Researcher: The binder covers a surface made mostly of loops on a blue (type 1) copper domain-containing protein from Acetobacteraceae.

The target is: MSLPPMRRRELFAGAALTLAVIPAARAATARIVIDDYAFQPMELRIAAGTAVTWENRDSSPHNVVSSATPRVFRSRTMGTGEGFSFTFAEPGTYRYFCSLHPHMQAVVMVT

The starting antibody Fv is: VH: EVQLVQSGAEVKKPGSSVKVSCKASGYTFTDYLIHWVRQAPGQGLEWIGYIVPEDGIAKYAQKFQGRVTLTSDKSTSTAYMELSSLRSEDTAVYYCARGGETGLDLRVWGQGTTVTVSS VL: DIQMTQSPSSLSASVGDRVTITCRASEHIRNYLSWYQQKPGKVPKLLIYNANKLAEGVPSRFSGSGSGTDFTLTISSLQPEDVATYYCQHDWKDPLTFGQGTRLEIK

Backbone model:
């Protein structure tokens, strides 16, 4: 059970005299599948604080490497069925690729 | 300057093994794959496989699966290719070459190591 | 495995000639194709990557074209120093494979 943060506007709009139990917010999660030498989806849009998990479903090994210098994230090489997770704390545009197959390019857009 | 310097020529008997080294310098060794390619006399280029130095994962062409082992040593920035059960048709020049991080293509090549297999 | 077939296997041309060499992939590889030059007794050298991009230091008489399965290397005006064997190579997926090579000679 997660409690989303209560925004001030929501509280004062409805709130004169209520004691509210604020549900715990769950961390947002998202998934990227690596299949047929591609990241799926190739463009992912998420909120800051989202944990993203990549899973390799190809028979070939792949990795996930930030295009930034210095790198913001870098996975180990993943065999079939293996995965990597990264939490995107800050808004921004995060391009990445597979360094074993550099034509495999993708982006995470964080707002 | 980015360089790949390979070990010297080898003369081997059929049935034996050879281990060729490839010493990298001028860049961060763990940032790039090392590929191995061979060329028999008068023949074309043949891809053997690659090693991922950061985590030791290797991939092999099917023809070499079971006879070749690719390894690396991060502490010495050196990649190795060991080929076992040598036959006369394994006589070739063996190259290491560096793959790309953001592309591609084999831009940096070692000088080659001649392996001669004869009885 | 993706097979790369070059044509012709060898050719002779005169200095100044326009030379074309073709490479066909057995399946669609988009533009993920490289060309290499190997002069006699030398290590291979990258000429073209991503089908049509010239590698650093490569003379502008070299160019590449094509996508999908059919690719061409062109030398607009052959020079004596272009005597070499030329190889195409894909890097679309594992395993990487080379064409069998095209040997270019001067008449």
């Amino acid at each position: 059970m997660s409690l989303p943060p209560m925004r001030r506007r929501e509280l004062f709009a409805g709130a004169a005299l209520t004691l509210a139990v604020i549900p715990a917010a769950r961390a947002a999660t998202a998934r990227i599948v690596i299949d047929d030498y591609a990241f799926q989806p190739m463009e992912l849009r998420i909120a800051a604080g989202t944990a993203v998990t990549w899973e390799n479903r190809d028979s070939s090994p792949h990795n996930v490497v930030s295009s930034a210098t210095p790198r913001v994230f870098r996975s180990r090489t993943m065999g079939t069925g293996e995965g990597f997770s990264f939490t995107f704390a800050e808004p921004g545009t995060y391009r990445y690729f597979c360094s074993l197959h550099p034509h495999m390019q993708a982006v995470v857009m964080v707002t | 300057e980015v360089q790949l310097v390979q070990s010297g020529a080898e003369v081997k008997k059929p049935g034996s093994s050879v281990k060729v080294s490839c010493k990298a310098s001028g860049y961060t060794f763990t940032d790039y794959l090392i590929h191995w390619v061979r060329q028999a006399p008068g023949q074309g280029l043949e891809w053997i496989g690659y090693i991922v130095p950061e985590d030791g994962i290797a991939k092999y062409a099917q023809k070499f699966q079971g006879r070749v082992t690719l390894t690396s040593d991060k502490s010495t920035s050196t990649a190795y290719m060991e080929l076992s059960s040598l036959r006369s048709e394994d006589t070739a020049v063996y190259y290491c070459a560096r793959g790309g991080e953001t592309g591609l293509d084999l831009r940096v090549w070692g000088q080659g190591t001649t392996v001669t297999v004869s009885s | 495995d993706i097979q790369m077939t070059q044509s012709p296997s060898s050719l002779s041309a005169s200095v100044g000639d326009r030379v074309t060499i073709t490479c066909r992939a057995s399946e669609h590889i988009r533009n993920y194709l490289s060309w290499y030059q190997q002069k006699p007794g030398k290590v291979p050298k990258l000429l073209i990557y991503n089908a049509n991009k010239l590698a650093e230091g490569v003379p502008s008489r070299f160019s590449g074209s094509g996508s999908g399965t059919d690719f061409t290397l062109t030398i607009s005006s052959l020079q004596p120093e272009d005597v070499a064997t030329y190889y195409c190579q894909h890097d679309w997926k594992d395993p990487l494979t080379f064409g069998q090579g095209t040997r270019l000679e001067i008449k």

Modeller: Every structure and every shift in binding here is computed, with no measurement to confirm it. HC and LC mark the binder's heavy and light chains, each numbered sequentially.

Researcher: The first trial is HC V52K + HC I57Q + LC Y32N. The original residues rest against target L100, T77 and H103, respectively. What happens?

Modeller: Computed binding goes down sharply. No reliable pose emerges, so contacts cannot explain the drop.

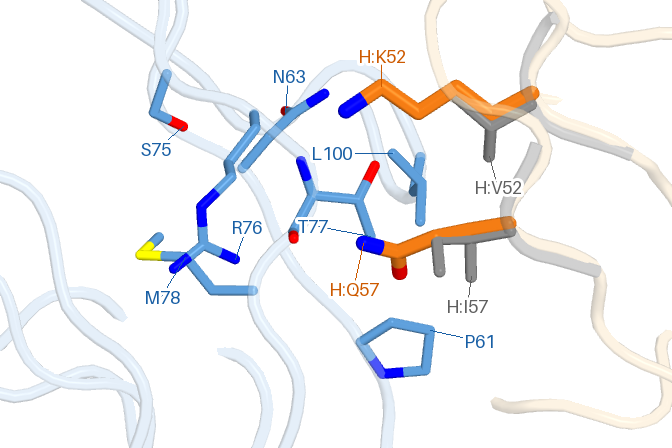
HC V52K + HC I57Q on the earlier pose near target T77 and L100, with old side chains gray, new ones orange and target residues blue. In every panel, a dashed line is a polar contact in that particular model; the text goes by what most predictions agree on, which may be fewer bonds.

Researcher: What about HC E54F? The glutamate lies against target R74 and forms a salt bridge with it.

Modeller: Predicted affinity increases, and the mutation is kept. Phenylalanine loses the salt bridge but still contacts R74, perhaps because an aromatic ring suits arginine's flat, charged end.

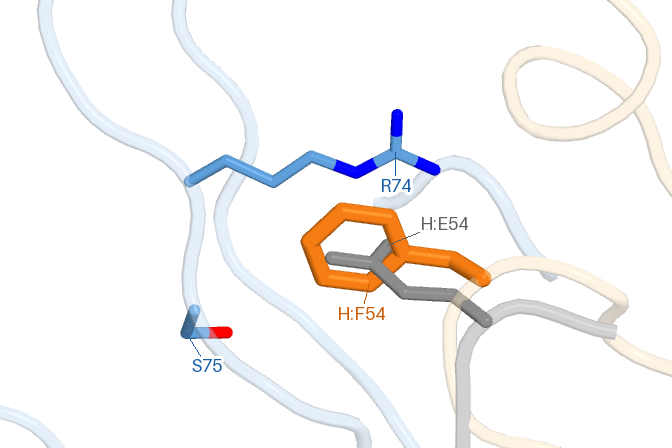
HC E54F beside target R74 and S75.

Researcher: HC D55 hydrogen-bonds to the backbone and side chain of target T77. How does HC D55N fare?

Modeller: It is predicted to bind far more weakly. Asparagine only grazes T77, and the contacts of HC T30 with target R74 and HC Y50 with target L100 disappear. The T77 bonds probably need a carboxylate.

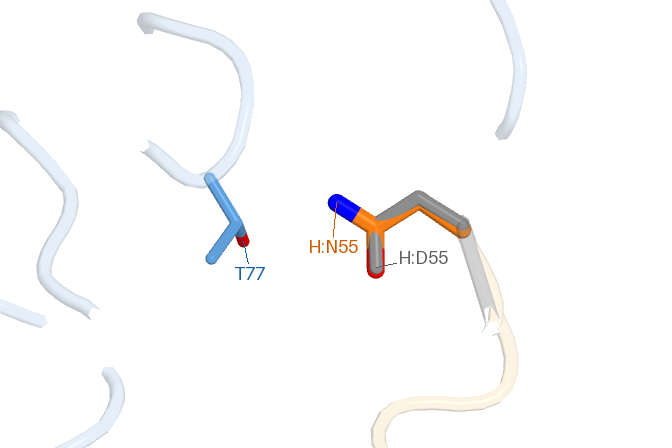
HC D55N beside target T77, with the old binder laid onto the new pose.

Researcher: And HC L104Q, where leucine sits against target P102?

Modeller: Computed binding goes up, making this the best design so far. Glutamine keeps that contact and hydrogen-bonds to the backbone of target S99 and L100, which leucine's side chain cannot do. That likely helps, as may a new salt bridge between LC K93 and target D36.

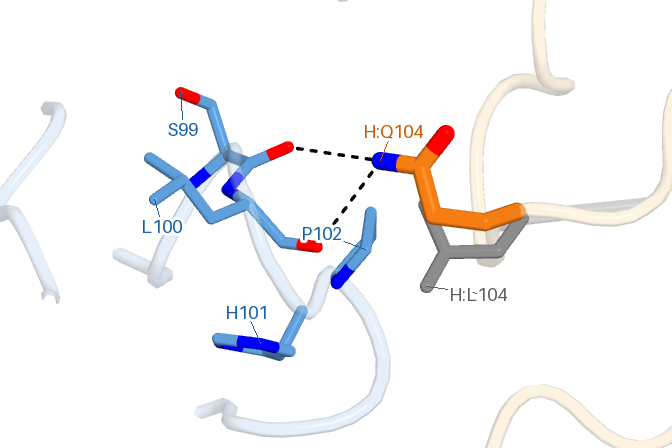
HC L104Q with target S99, L100 and P102.

Researcher: HC F54P replaces the ring lying on target R74. What follows?

Modeller: Predicted affinity decreases. Proline makes no lasting contact, and HC T30 and HC D31 also let go of R74, suggesting that a larger side chain steadies this region.

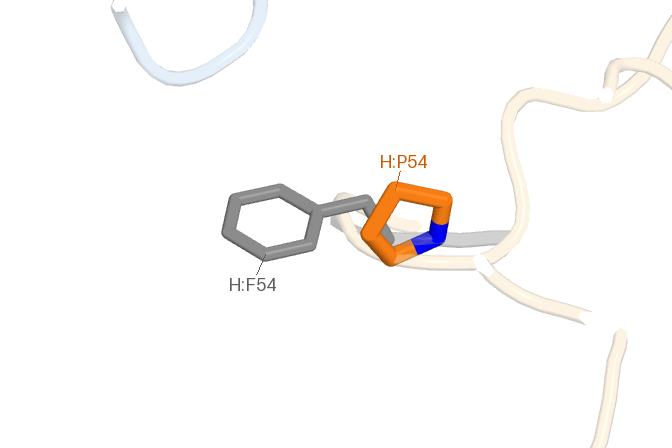
HC F54P, with the old binder laid onto the new pose.

Researcher: Next is HC G103V + LC K93F + LC D94Y. The glycine skims target P102, the lysine meets D36 and Y37, and the aspartate hydrogen-bonds to Y37, S60 and H101.

Modeller: That is far inferior by the score. Valine still only skims P102, phenylalanine keeps Y37 without the D36 salt bridge, and tyrosine contacts target L100 and H101 but loses the aspartate's bonds. These polar losses may be responsible, though no mutation is isolated.

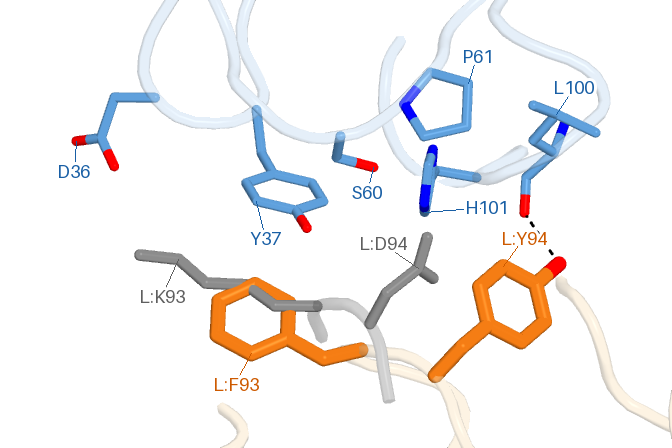
LC D94Y + LC K93F near target D36, Y37, L100 and H101.

Researcher: What of HC D31G + HC L33Q + LC W92Y? The current residues engage target R74, L100 and H103, respectively.

Modeller: Computed binding goes down. Glutamine and tyrosine preserve their predecessors' contacts, but the R74 salt bridge goes, as does the HC T30 bond. A looser hold on R74 is one possible cause.

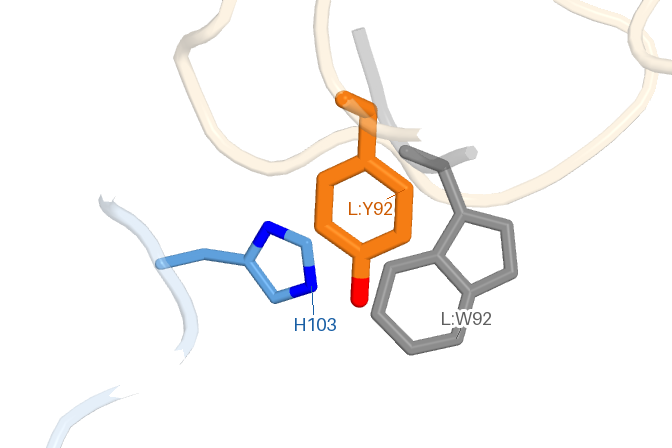
LC W92Y beside target H103.

Researcher: HC L33Y + HC Y50R + LC D94N changes two residues touching target L100, plus the aspartate bonded to Y37, S60 and H101. The result?

Modeller: Predicted affinity decreases greatly, and the binder has no dependable placement. Bulk and charge beside the hydrophobic L100 could be at fault, but that is conjecture.

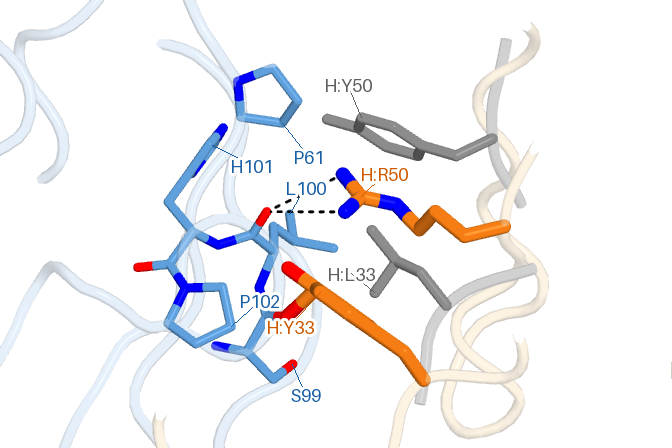
HC L33Y + HC Y50R near target P61, S99 and L100.

Researcher: Suppose that same aspartate alone changes, in LC D94E?

Modeller: Computed binding is about level, so aspartate stays. Glutamate still bonds to target Y37 and H101, while LC D91 takes over target H103 from LC W92. Keeping the carboxylate may make the extra length tolerable.

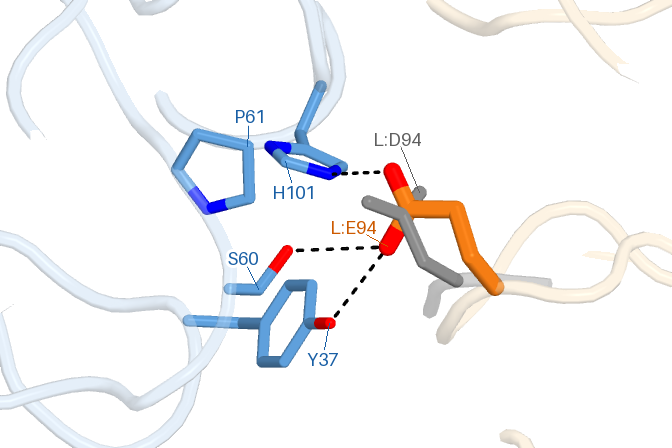
LC D94E with target Y37, S60 and H101.

Researcher: Now HC V52I + HC T102N + LC D91Q. The valine contacts target L100, the threonine brushes P102 and H103, and the aspartate brushes H103.

Modeller: This variant is predicted to bind more weakly. Isoleucine moves to target P61 and T77, asparagine reaches R71 and F97, and glutamine stays marginal. Contacts with target R74 give way to ones with R76, possibly a poor exchange.

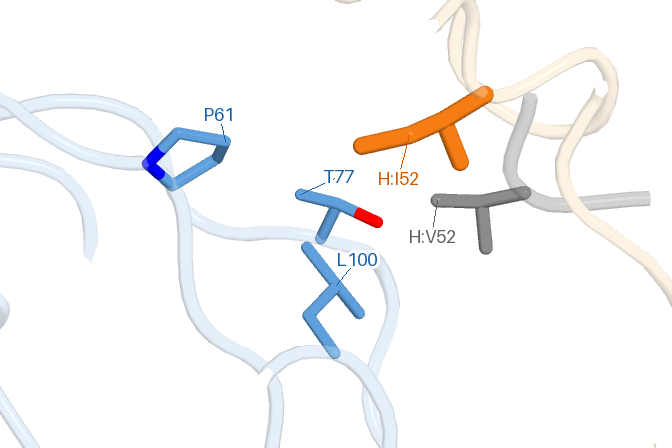
HC V52I among target P61, T77 and L100.

Researcher: How about HC T102E, at that light contact with target P102 and H103?

Modeller: Predicted affinity hardly moves, and the mutation is not kept. Glutamate remains just as peripheral, which probably explains it.

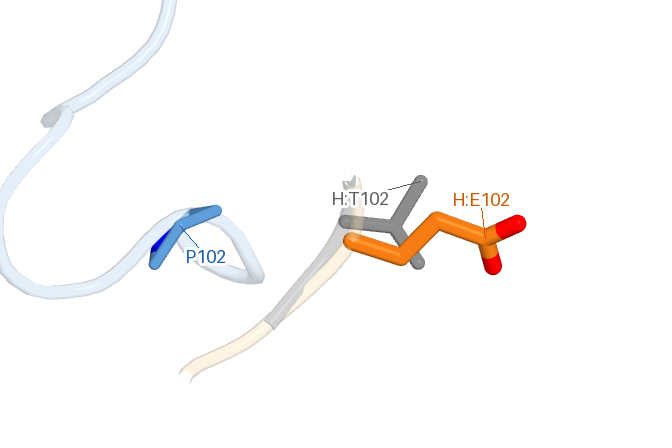
HC T102E near target P102.

Researcher: And HC T102N by itself, from the same threonine?

Modeller: It is about equal by the score, so threonine remains. Asparagine merely grazes target P102. The earlier triple's decline therefore probably involves its other mutations, alone or in combination.

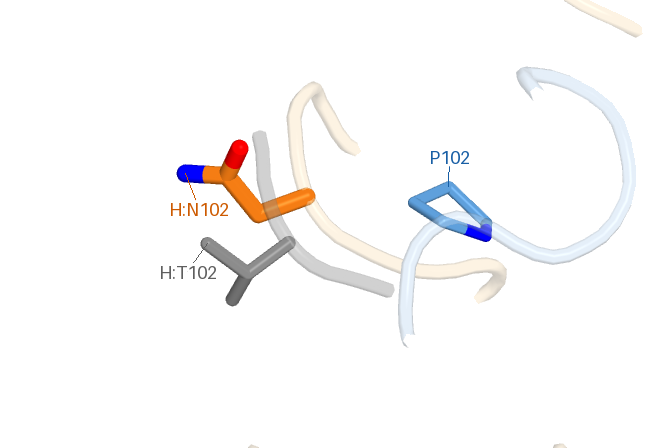
HC T102N near target P102.

Researcher: Consider HC Y50S + HC G103L + LC D94T. The tyrosine lies on target L100, the glycine skims P102, and the aspartate bonds to Y37, S60 and H101.

Modeller: Computed binding goes down steeply, leaving no trustworthy pose. Disturbing the L100 packing and the aspartate's bonds together is a plausible cause.

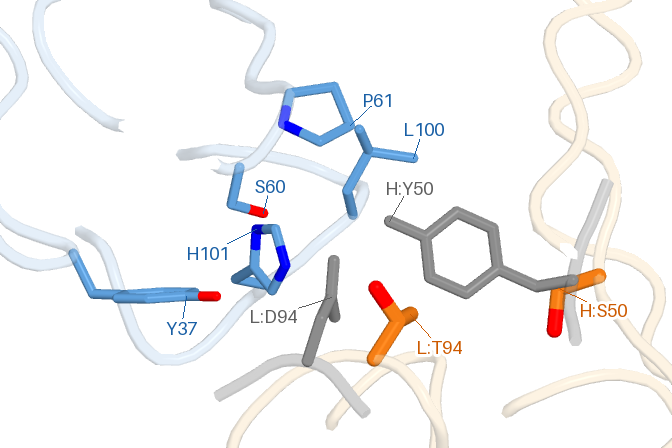
LC D94T + HC Y50S near target Y37, S60, L100 and H101.

Researcher: What does HC D31E + HC E101G + HC G103E do? The aspartate pairs with target R74, while the other two scarcely reach P102.

Modeller: It is predicted to bind more tightly, and all three carry forward. HC E31 forms salt bridges with target R71 and R74, HC G101 bonds backbone to backbone with target S99, and HC E103 stays marginal. HC Q104 switches its bonding to the backbone of target H103, and LC K93 loses its salt bridge. Longer reach to the arginines and a closer backbone approach may both contribute.

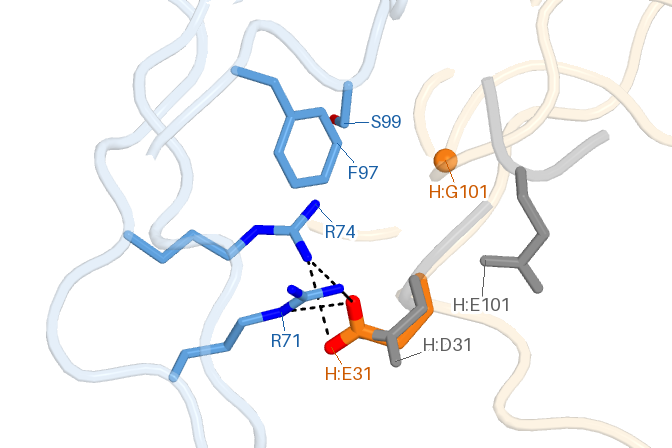
HC D31E + HC E101G with target R71, R74, F97 and S99.

Researcher: HC G101E puts glutamate back in place of the glycine bonded to target S99. What then?

Modeller: Predicted affinity decreases. Glutamate only brushes target F97 and P102, and both the S99 bond and HC Q104's bond to target H103 vanish. So glycine itself matters here, probably by letting the loop fit closely.

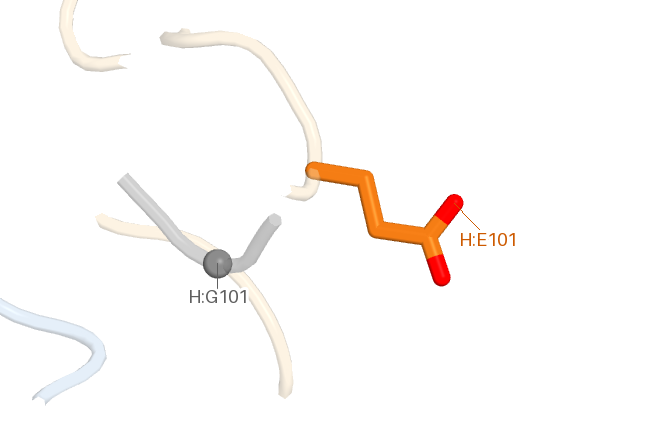
HC G101E, with the old binder laid onto the new pose.

Researcher: And HC D55N + HC G101T + LC W92Q? The existing residues hydrogen-bond to target T77, S99 and H103, respectively.

Modeller: That is far inferior by the score, with no credible pose to inspect. HC D55N was very costly alone and may account for much of this.

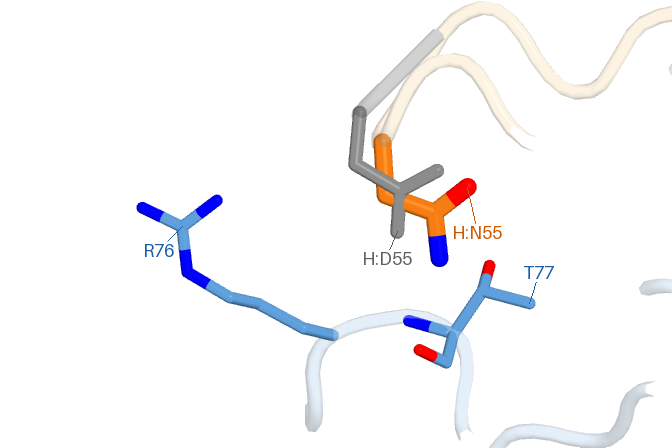
HC D55N on the earlier pose, near target R76 and T77.

Researcher: Which design is best overall?

Modeller: The one carrying HC D31E + HC E54F + HC E101G + HC G103E + HC L104Q. It is predicted to bind far more tightly than the start, with a confidently modelled interface.

Its sequence is: VH: EVQLVQSGAEVKKPGSSVKVSCKASGYTFTEYLIHWVRQAPGQGLEWIGYIVPFDGIAKYAQKFQGRVTLTSDKSTSTAYMELSSLRSEDTAVYYCARGGGTEQDLRVWGQGTTVTVSS VL: DIQMTQSPSSLSASVGDRVTITCRASEHIRNYLSWYQQKPGKVPKLLIYNANKLAEGVPSRFSGSGSGTDFTLTISSLQPEDVATYYCQHDWKDPLTFGQGTRLEIK

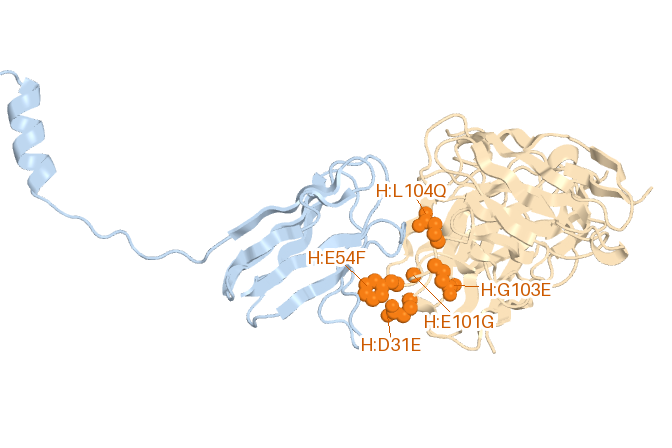
The final complex, with the target pale blue, the binder pale orange and the changed side chains as orange spheres.

Researcher: So what does this target want from a binder?

Modeller: The predictions favor hydrophobic packing around target L100 from HC L33, HC Y50 and HC V52, and aromatic LC Y32 and LC W92 against target H103, although these positions change only in combinations. They also favor well-placed acids: HC D55 at target T77, LC D94 or a glutamate at target Y37 and H101, and probably HC E31 at target R71 and R74.

Single mutations support an aromatic HC F54 against target R74, a small HC G101 beside target S99, and a hydrogen-bonding HC Q104 for the backbone around target P102. HC T102 tolerates the polar replacements tried, without gain. Avoid asparagine in place of HC D55, proline in place of HC F54, glutamate in place of HC G101, and changing several established contacts at once.